# Side-chain swaps in a minibinder against atrolysin-D

The target is atrolysin-D, a snake venom metalloproteinase from Crotalus atrox.

Target sequence: QQNLPQRYIELVVVADHRVFMKYNSDLNTIRTRVHEIVNFINGFYRSLNIHVSLTDLEIWSNEDQINIQSASSDTLNAFAEWRETDLLNRKSHDNAQLLTAIELDEETLGLAPLGTMCDPKLSIGIVQDHSPINLLMGVTMAHELGHNLGMEHDGKDCLRGASLCIMRPGLTKGRSYEFSDDSMHYYERFLKQYKPQCILNKP

Starting binder sequence: MTADELLKEFNEFVKEIGSGDEEEEKKKYAELVLEAIKRLRENPEDDAKSIISLLKYFYEEVMNAITNGENYPLPFFESIK

Folding the sequences together gives this model.
Amino acid sequence: QQNLPQRYIELVVVADHRVFMKYNSDLNTIRTRVHEIVNFINGFYRSLNIHVSLTDLEIWSNEDQINIQSASSDTLNAFAEWRETDLLNRKSHDNAQLLTAIELDEETLGLAPLGTMCDPKLSIGIVQDHSPINLLMGVTMAHELGHNLGMEHDGKDCLRGASLCIMRPGLTKGRSYEFSDDSMHYYERFLKQYKPQCILNKP
Amino acid sequence: MTADELLKEFNEFVKEIGSGDEEEEKKKYAELVLEAIKRLRENPEDDAKSIISLLKYFYEEVMNAITNGENYPLPFFESIK
């Protein structure tokens, strides 16, 4: 294991109205699922000395707060604007991830900008609720967080021992997932280059 | 060329620039962002408006970093499928 410094991500997950209805308006089911997803994320990020704290789960139980669209770039842009102008003013956090039950175009499971962790507008990702398997949802959200932390894609056949690499460009179903050495290198470079201040201290 | 194909091209050019530590790297990135915006404006599809808005934000951020002599991670977008 590399001697990466300890860092902390204060995460808000936002579940859209389609997610609320998909789980029969059962807030407890959604909360349990998101907590399990974050538990998997923490397992993946342990090797990078990153602790992810779910500081809030915002569920759009009445109506969406943005125009959720199947075009992933439109949804990302709308989420970015809302996160910066609304959420960030109400809740202190480092990163926000949108969980949507819309079917995103072009078989897209998630989308995020690279190297934007701590940015007031773009420390975000969007993730389709594409699987009932929390491990796979955890991999997808960890992948988008990885982009925010500066990680580029691995090769499509990337393995780390018996584990599938989290930053593969496509999700391959398996039982074990890890960040590659390249992912760790990208993250180390991001830390040195940008020095993201929001993830330095324990929440 | 579709907006998606143009963004894939943009991503590949950004990856070739480097780490964003050097002023010349940031200037090259700013040029690529402006060229991408120009090419997207030649495409009348509605989804290009959101991409242009995001790219304008990246442009303002990298120009601020140049002005302040700061490092900038040269962001781009990627999806998982």
């Amino acid at each position: 294991q590399q001697n990466l410094p300890q860092r902390y991500i204060e995460l808000v997950v936002v579940a859209d109205h389609r997610v609320f209805m998909k789980y029969n308006s059962d807030l407890n089911t959604i909360r349990t699922r998101v907590h399990e997803i974050v538990n998997f994320i923490n397992g993946f990020y342990r090797s990078l000395n990153i602790h992810v704290s779910l500081t809030d789960l915002e569920i759009w139980s009445n109506e969406d707060q943005i125009n959720i669209q199947s075009a992933s770039s439109d949804t990302l842009n709308a989420f970015a604007e809302w996160r910066e102008t609304d959420l960030l003013n109400r809740k202190s956090h480092d990163n926000a991830q949108l969980l949507t039950a819309i079917e995103l175009d072009e078989e897209t499971l998630g989308l995020a900008p690279l190297g934007t962790m701590c940015d007031p507008k773009l420390s975000i990702g969007i993730v389709q609720d594409h699987s009932p398997i929390n491990l796979l949802m955890g991999v997808t959200m960890a992948h988008e967080l990885g982009h925010n932390l500066g990680m580029e894609h691995d090769g499509k056949d990337c393995l780390r021992g018996a584990s599938l690499c989290i930053m593969r460009p496509g999700l391959t179903k398996g039982r074990s997932y890890e960040f590659s050495d390249d992912s760790m290198h990208y993250y180390e470079r991001f830390l040195k280059q940008y020095k993201p201040q929001c993830i330095l201290n324990k929440p | 060329m579709t907006a998606d194909e143009l963004l894939k091209e943009f991503n590949e050019f950004v990856k070739e620039i480097g780490s964003g530590d050097e002023e010349e790297e940031k200037k090259k990135y700013a040029e690529l962002v402006l060229e991408a915006i120009k090419r997207l404006r030649e495409n009348p599809e509605d989804d290009a408006k959101s991409i242009i808005s995001l790219l304008k934000y990246f442009y303002e951020e990298v120009m601020n970093a140049i002005t302040n002599g700061e490092n900038y991670p040269l962001p781009f977008f990627e999806s998982i499928k």

All structures and outcomes here were computed with a structural model and remain plausible predictions, untested by measurement.

## Trial 1

The starting binder, the first parent, received p.Asp21His and p.Leu54His. Its loop residue Asp21 had rested against target Gln193, and Leu54, in helix 3, against target Asn77.

The result was a large predicted loss, with no reliable placement of the binder. Histidine may have been a poor substitute for the nonpolar leucine, though either swap could have been responsible.

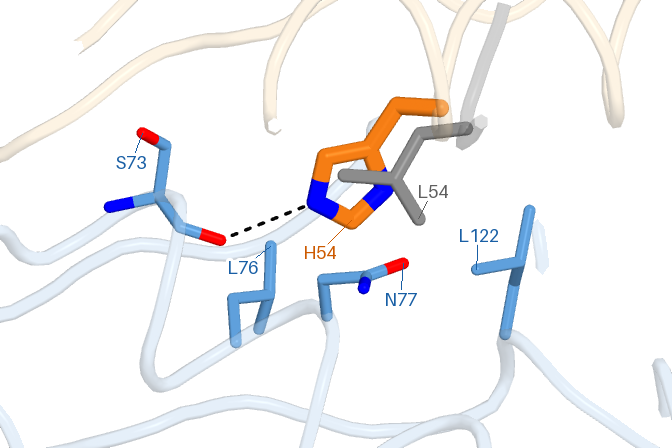
The p.Leu54His swap near target Leu76 and Asn77, with the old side chain gray, the new one orange and target residues blue. Only one of the repeated predictions is pictured each time, with dashes for its possible hydrogen bonds; some don't hold up in repeat predictions, and the text doesn't count them.

## Trial 2

This trial combined p.Asp4His, p.Tyr57Val, p.Asn71Gln and p.Pro75Phe. Asp4, in helix 1, had sat near the like-charged target Glu106. Tyr57, in helix 3, had hydrogen-bonded to target Asp119 and touched Lys121 and Leu122. Loop residues Asn71 and Pro75 had met target Gln193 and Thr116, respectively.

Computed binding went down sharply, leaving no dependable pose. Valine lacks tyrosine's reach and hydroxyl, one possible cause among several.

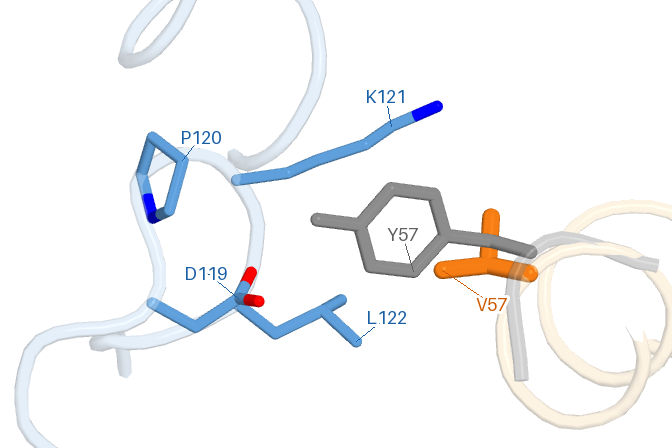
The p.Tyr57Val swap beside target Asp119, Lys121 and Leu122.

## Trial 3

Next came p.Ser50Leu and p.Ile80Asn. Ser50, in helix 3, had hydrogen-bonded to target Asp74 and Asn77. Ile80, in the binder's strand, had paired with the backbone of target Leu109 and Gly110 and touched His143 and Leu171.

By the model, this variant was far less likely to bind, and its position was uncertain. Losing either a small hydrogen-bonding group or a hydrophobic anchor could explain that.

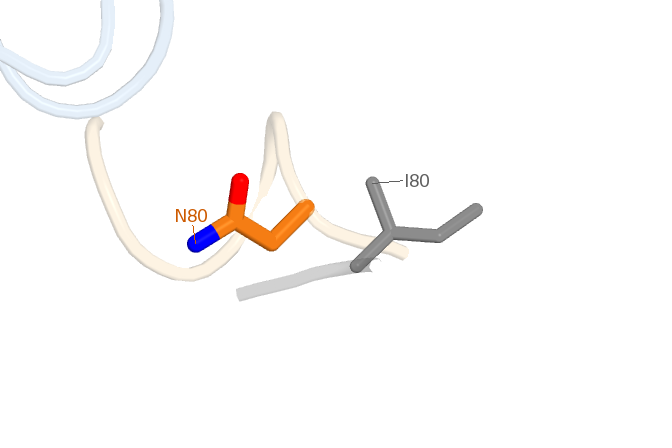
The p.Ile80Asn swap, with the parent overlaid on the new pose.

## Trial 4

Here p.Asp21His was paired with p.Leu54Val, again altering the residues that lay against target Gln193 and Asn77.

The modelled interface deteriorated severely, and no trustworthy pose emerged. Valine is shorter than leucine and less suited to helices, but the histidine shared with trial 1 could account for both results.

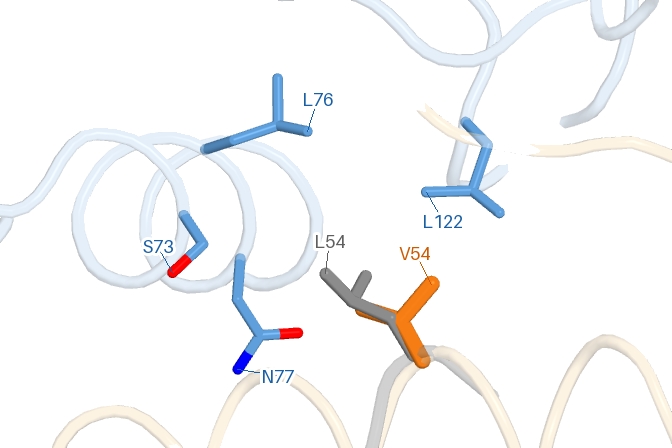
The p.Leu54Val swap near target Ser73, Leu76, Asn77 and Leu122.

## Trial 5

The swaps were p.Asp47Glu and p.Ile80Tyr. Asp47, in helix 3, had only grazed target Ser73 and Asp74, while Ile80 had nestled against target His143 and Leu171.

A predicted gain made this the new parent. Glu47 hydrogen-bonded to target Ser73, and Tyr80 kept the backbone pairing while adding contact with target Thr140 and Pro169. Greater reach at either position may have outweighed the hydrogen bonds lost by binder Ser79 and Lys81.

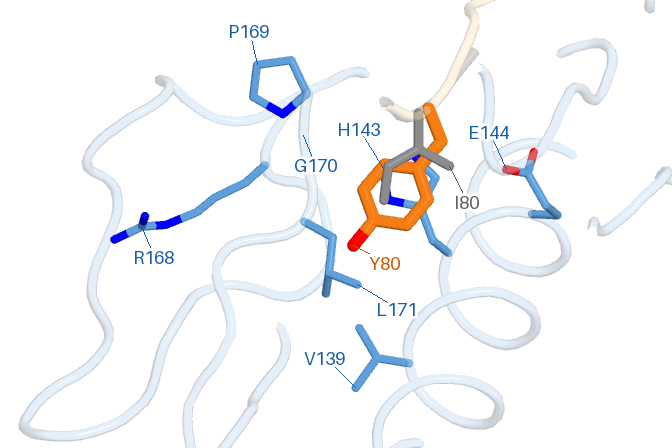
The p.Ile80Tyr swap among target His143, Pro169 and Leu171.

## Trial 6

Positive charges arrived through p.Asp4Lys, p.Phe13Arg, p.Glu61Lys and p.Phe76Arg. In this parent, Asp4 and Phe13 of helix 1 had no lasting target contact. Glu61, in helix 3, had sat near target Asp119, and loop residue Phe76 against target Leu114 and Glu152.

Computed binding went up, and all four swaps were carried forward. Lys4 formed a salt bridge with target Asp105, and Arg76 formed one with target Glu152 while keeping its backbone bond to Leu114. Lys61 only brushed target Asp119, and Arg13 found no steady partner. Better charge matching with an acidic surface probably helped.

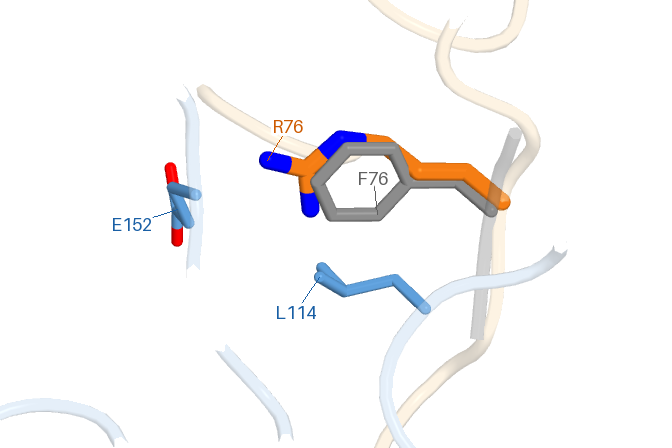
The p.Phe76Arg swap beside target Leu114 and Glu152.

## Trial 7

The loop before the strand received p.Asn71Thr and p.Pro75Tyr. Asn71 had hydrogen-bonded to the backbone of target Gln193, and Pro75 had touched target Thr116.

Predicted binding was about unchanged, so the parent stayed. Thr71 preserved the bond, and Tyr75 spread onto target Gly115, Asp119 and Leu122. Losses elsewhere, including binder Glu78's contact with target His153, may have offset this.

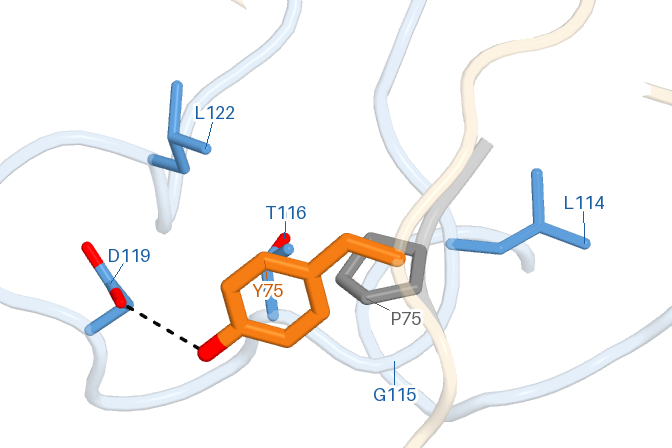
The p.Pro75Tyr swap near target Thr116, Asp119 and Leu122.

## Trial 8

Two tyrosines changed, through p.Tyr57Lys and p.Tyr80Phe. The first had hydrogen-bonded to target Asp119, and the second had lain against target Thr140, His143 and Leu171.

The modelled interface deteriorated. Lys57 traded its hydrogen bond for a salt bridge with target Glu84, whereas Phe80 retained tyrosine's contacts. That points toward position 57, without excluding a role for Tyr80's hydroxyl.

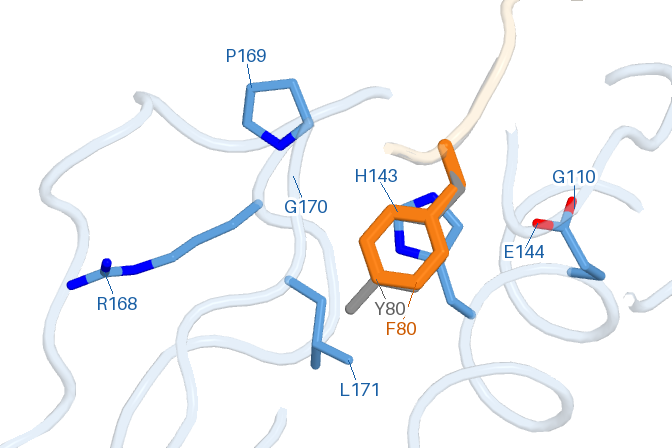
The p.Tyr80Phe swap among target His143, Glu144 and Leu171.

## Trial 9

This variant carried p.Ser50Tyr and p.Lys81Arg. Ser50 had hydrogen-bonded to target Asp74, and the terminal Lys81 had formed a salt bridge with target Glu106.

A large predicted loss followed. Arg81 preserved lysine's interactions, but Tyr50 lost the hydrogen bond, and binder Glu47 now sat close to the like charge of target Asp74. Bulk at position 50 seemed the likelier cause.

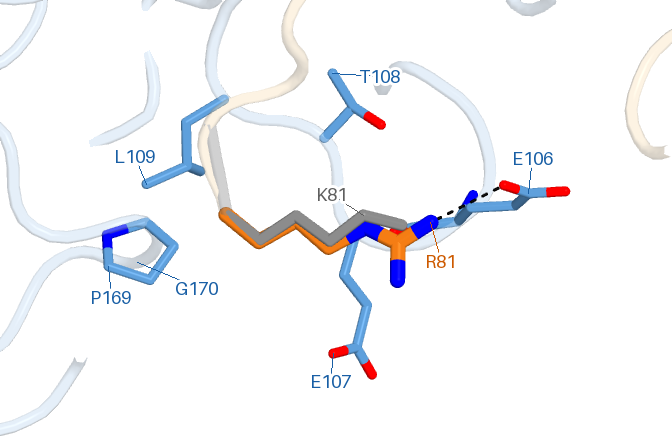
The p.Lys81Arg swap near target Glu106, Glu107 and Pro169.

## Trial 10

The parent took p.Glu47Ala, p.Ser50Arg, p.Pro73Val and p.Pro75Trp. Glu47 and Ser50 had hydrogen-bonded to target Ser73 and Asp74, respectively. Pro73 had touched target Gly115 and Tyr194, and Pro75 target Thr116.

Computed binding went down steeply, even though Arg50 formed a salt bridge with target Asp74 and Trp75 covered more surface. Ala47 lost its hydrogen bond, but the contacts did not clearly explain so large a drop.

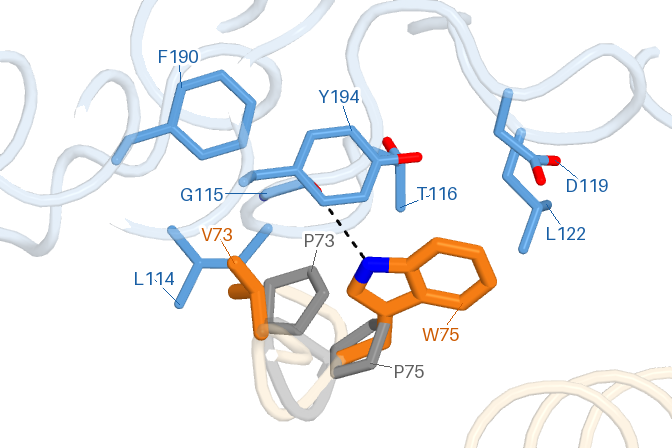
The p.Pro75Trp and p.Pro73Val swaps near target Gly115, Asp119 and Tyr194.

## Trial 11

This trial joined p.Lys4Asn, p.Glu47Asn, p.Pro75Tyr and p.Tyr80Lys. The old residues' target partners had included Asp105, Ser73, Thr116 and His143, in that order.

By the model, the variant was about as likely to bind as the parent, which was retained. Asn4, Asn47 and Tyr75 hydrogen-bonded to target Glu106, Ser73 and Asp119, respectively. Lys80 kept the backbone pairing and touched target Thr140, His143 and Leu171, its long carbon chain perhaps partly replacing the ring.

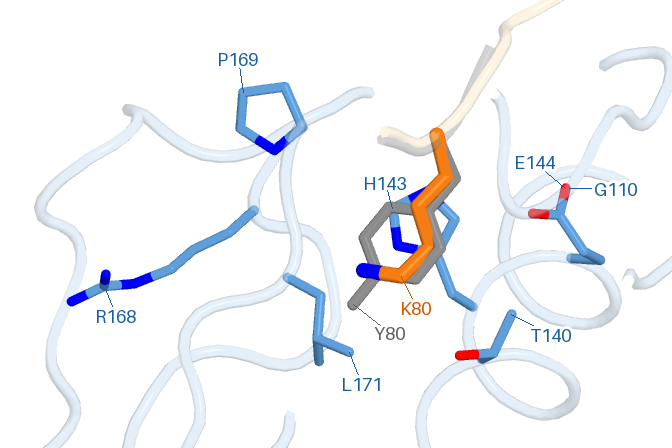
The p.Tyr80Lys swap among target Thr140, His143, Glu144 and Leu171.

## Trial 12

The next pair was p.Ile51Leu and p.Glu78Phe. Ile51, in helix 3, had touched target Ser73. Strand residue Glu78 had paired with the backbone of target Ala112 and hydrogen-bonded to His153.

The modelled interface held roughly steady, and neither swap was kept. Leu51 made the same contact. Phe78 retained the pairing and gained contact with target Leu114 and Glu152, possibly compensating for the lost side-chain bond.

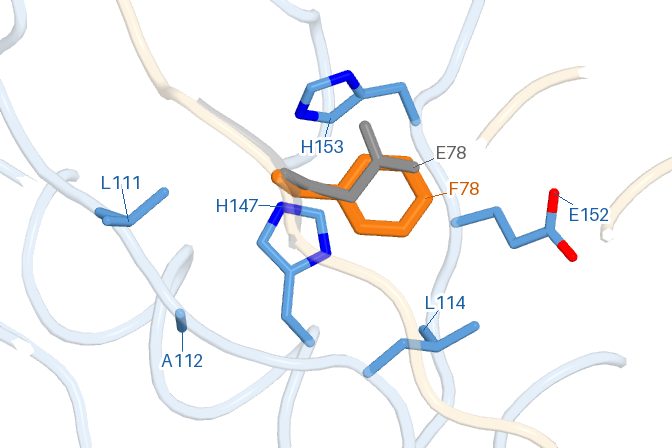
The p.Glu78Phe swap beside target Leu114, His147 and His153.

## Trial 13

Helix 3 received p.Glu47Asp and p.Leu54Phe. Glu47 had lain along target Ala71, Ser73 and Asp74, and Leu54 against target Asn77.

The outcome was a predicted loss. Phe54 reached target Leu76 and Leu122, but Asp47 kept only its hydrogen bond to target Ser73, and binder Ile51 and Ser53 lost contacts. A larger ring or a shorter acid may have disturbed the seating of the helix.

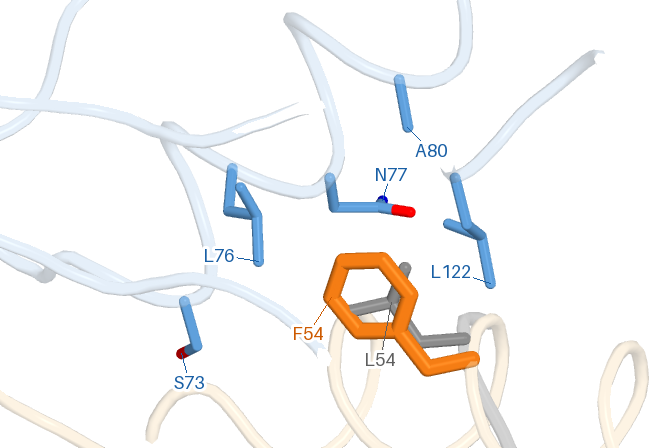
The p.Leu54Phe swap near target Leu76, Asn77 and Leu122.

## Trial 14

Near the C-terminus came p.Ser79Leu and p.Lys81Ile. Strand residue Ser79 had only skimmed the target around Leu111, while Lys81 had held target Glu106 through a salt bridge and a hydrogen bond.

The model rated this variant less likely to bind. Leu79 met target Thr108 and Leu111, but Ile81 gave up both links to target Glu106. A nonpolar residue probably suited that acidic loop poorly.

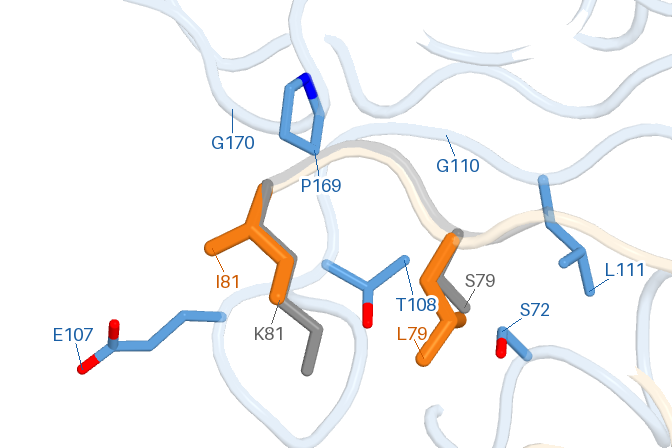
The p.Lys81Ile and p.Ser79Leu swaps near target Glu107, Thr108 and Leu111.

## Trial 15

This set comprised p.Tyr57Arg, p.Tyr72Arg, p.Arg76Ile and p.Glu78Asn. Tyr57, Arg76 and Glu78 had made polar links to target Asp119, Glu152 and His153, respectively. Loop residue Tyr72 had scarcely reached target Tyr194.

The modelled interface deteriorated greatly. Arg57 formed salt bridges with target Glu84 and Asp119, and Arg72 engaged target Tyr194, but Ile76 and Asn78 lost their side-chain links. Removal of the Tyr57 ring or the Arg76 charge may have contributed.

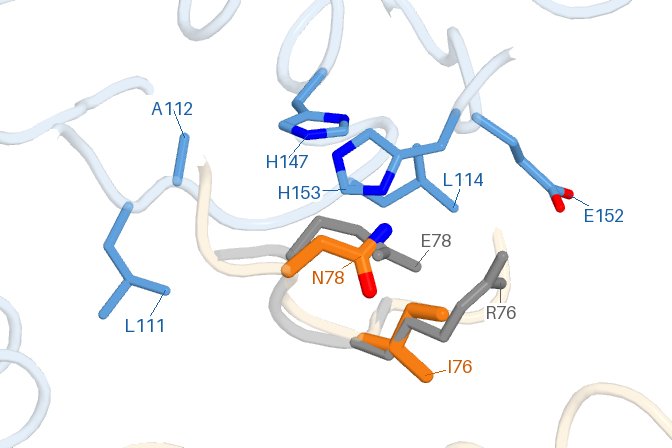
The p.Glu78Asn and p.Arg76Ile swaps near target Leu114, Glu152 and His153.

## Trial 16

Helix 3 took p.Phe58Leu and p.Asn64Glu. Phe58 had leaned on target Leu122, and Asn64 had no consistent target contact.

Computed binding went up slightly, and both swaps were kept. Leu58 still met target Leu122, suggesting that a ring was unnecessary, and Glu64 gained no partner. The contacts offered no clear reason for the gain.

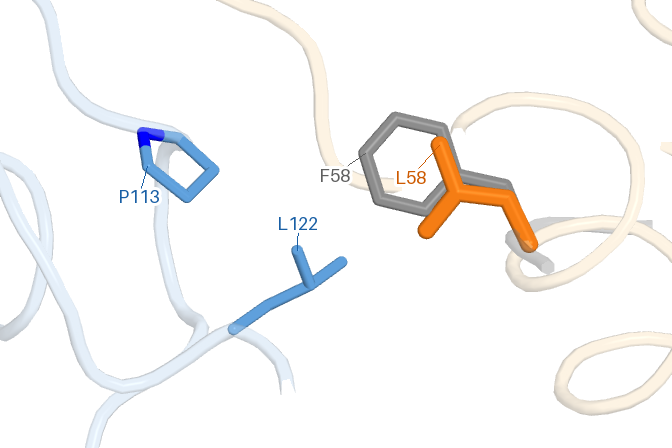
The p.Phe58Leu swap beside target Pro113 and Leu122.

## What the predictions favor

The best design came from trial 16 and was, by the model, far more likely to bind than the start. It carried p.Asp4Lys, p.Phe13Arg, p.Asp47Glu, p.Phe58Leu, p.Glu61Lys, p.Asn64Glu, p.Phe76Arg and p.Ile80Tyr.

Final binder sequence: MTAKELLKEFNERVKEIGSGDEEEEKKKYAELVLEAIKRLRENPEDEAKSIISLLKYLYEKVMEAITNGENYPLPRFESYK

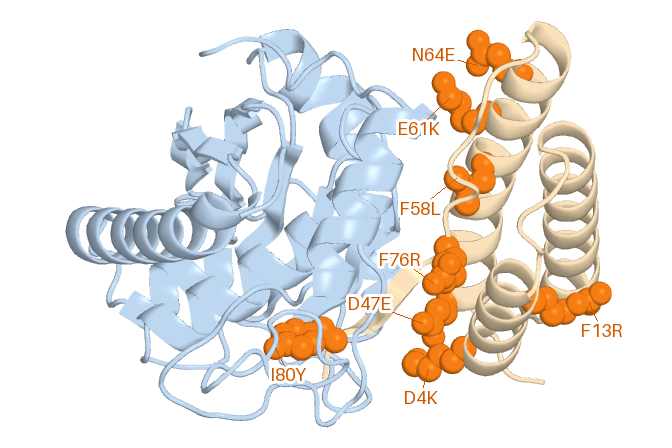
The final complex, with the target pale blue, the binder pale orange and side chains that differ from the start as orange spheres.

Because swaps always came in groups, single-position preferences are inferences. The predictions favor a binder whose residues 76 to 81 pair backbone to backbone with target Leu109, Gly110, Ala112, Leu114 and Pro169. Position 80 appears to suit a large side chain with ample nonpolar surface, such as tyrosine, against target His143 and Leu171. Binder Phe77, never varied, covered target Leu76 and Pro113.

They also favor positive residues at binder positions 4, 76 and 81, facing target Asp105, Glu152 and Glu106. Along binder helix 3, the preferred set is a long Glu47, a small polar Ser50, leucines at 54 and 58, and Tyr57 bonded to target Asp119.

The changes to avoid are those that always accompanied predicted losses: enlarging binder Ser50, or replacing Asp21, Leu54, Tyr57 or Lys81. Larger rings at binder positions 75 and 78 added contact, but no variant carrying them showed a predicted gain.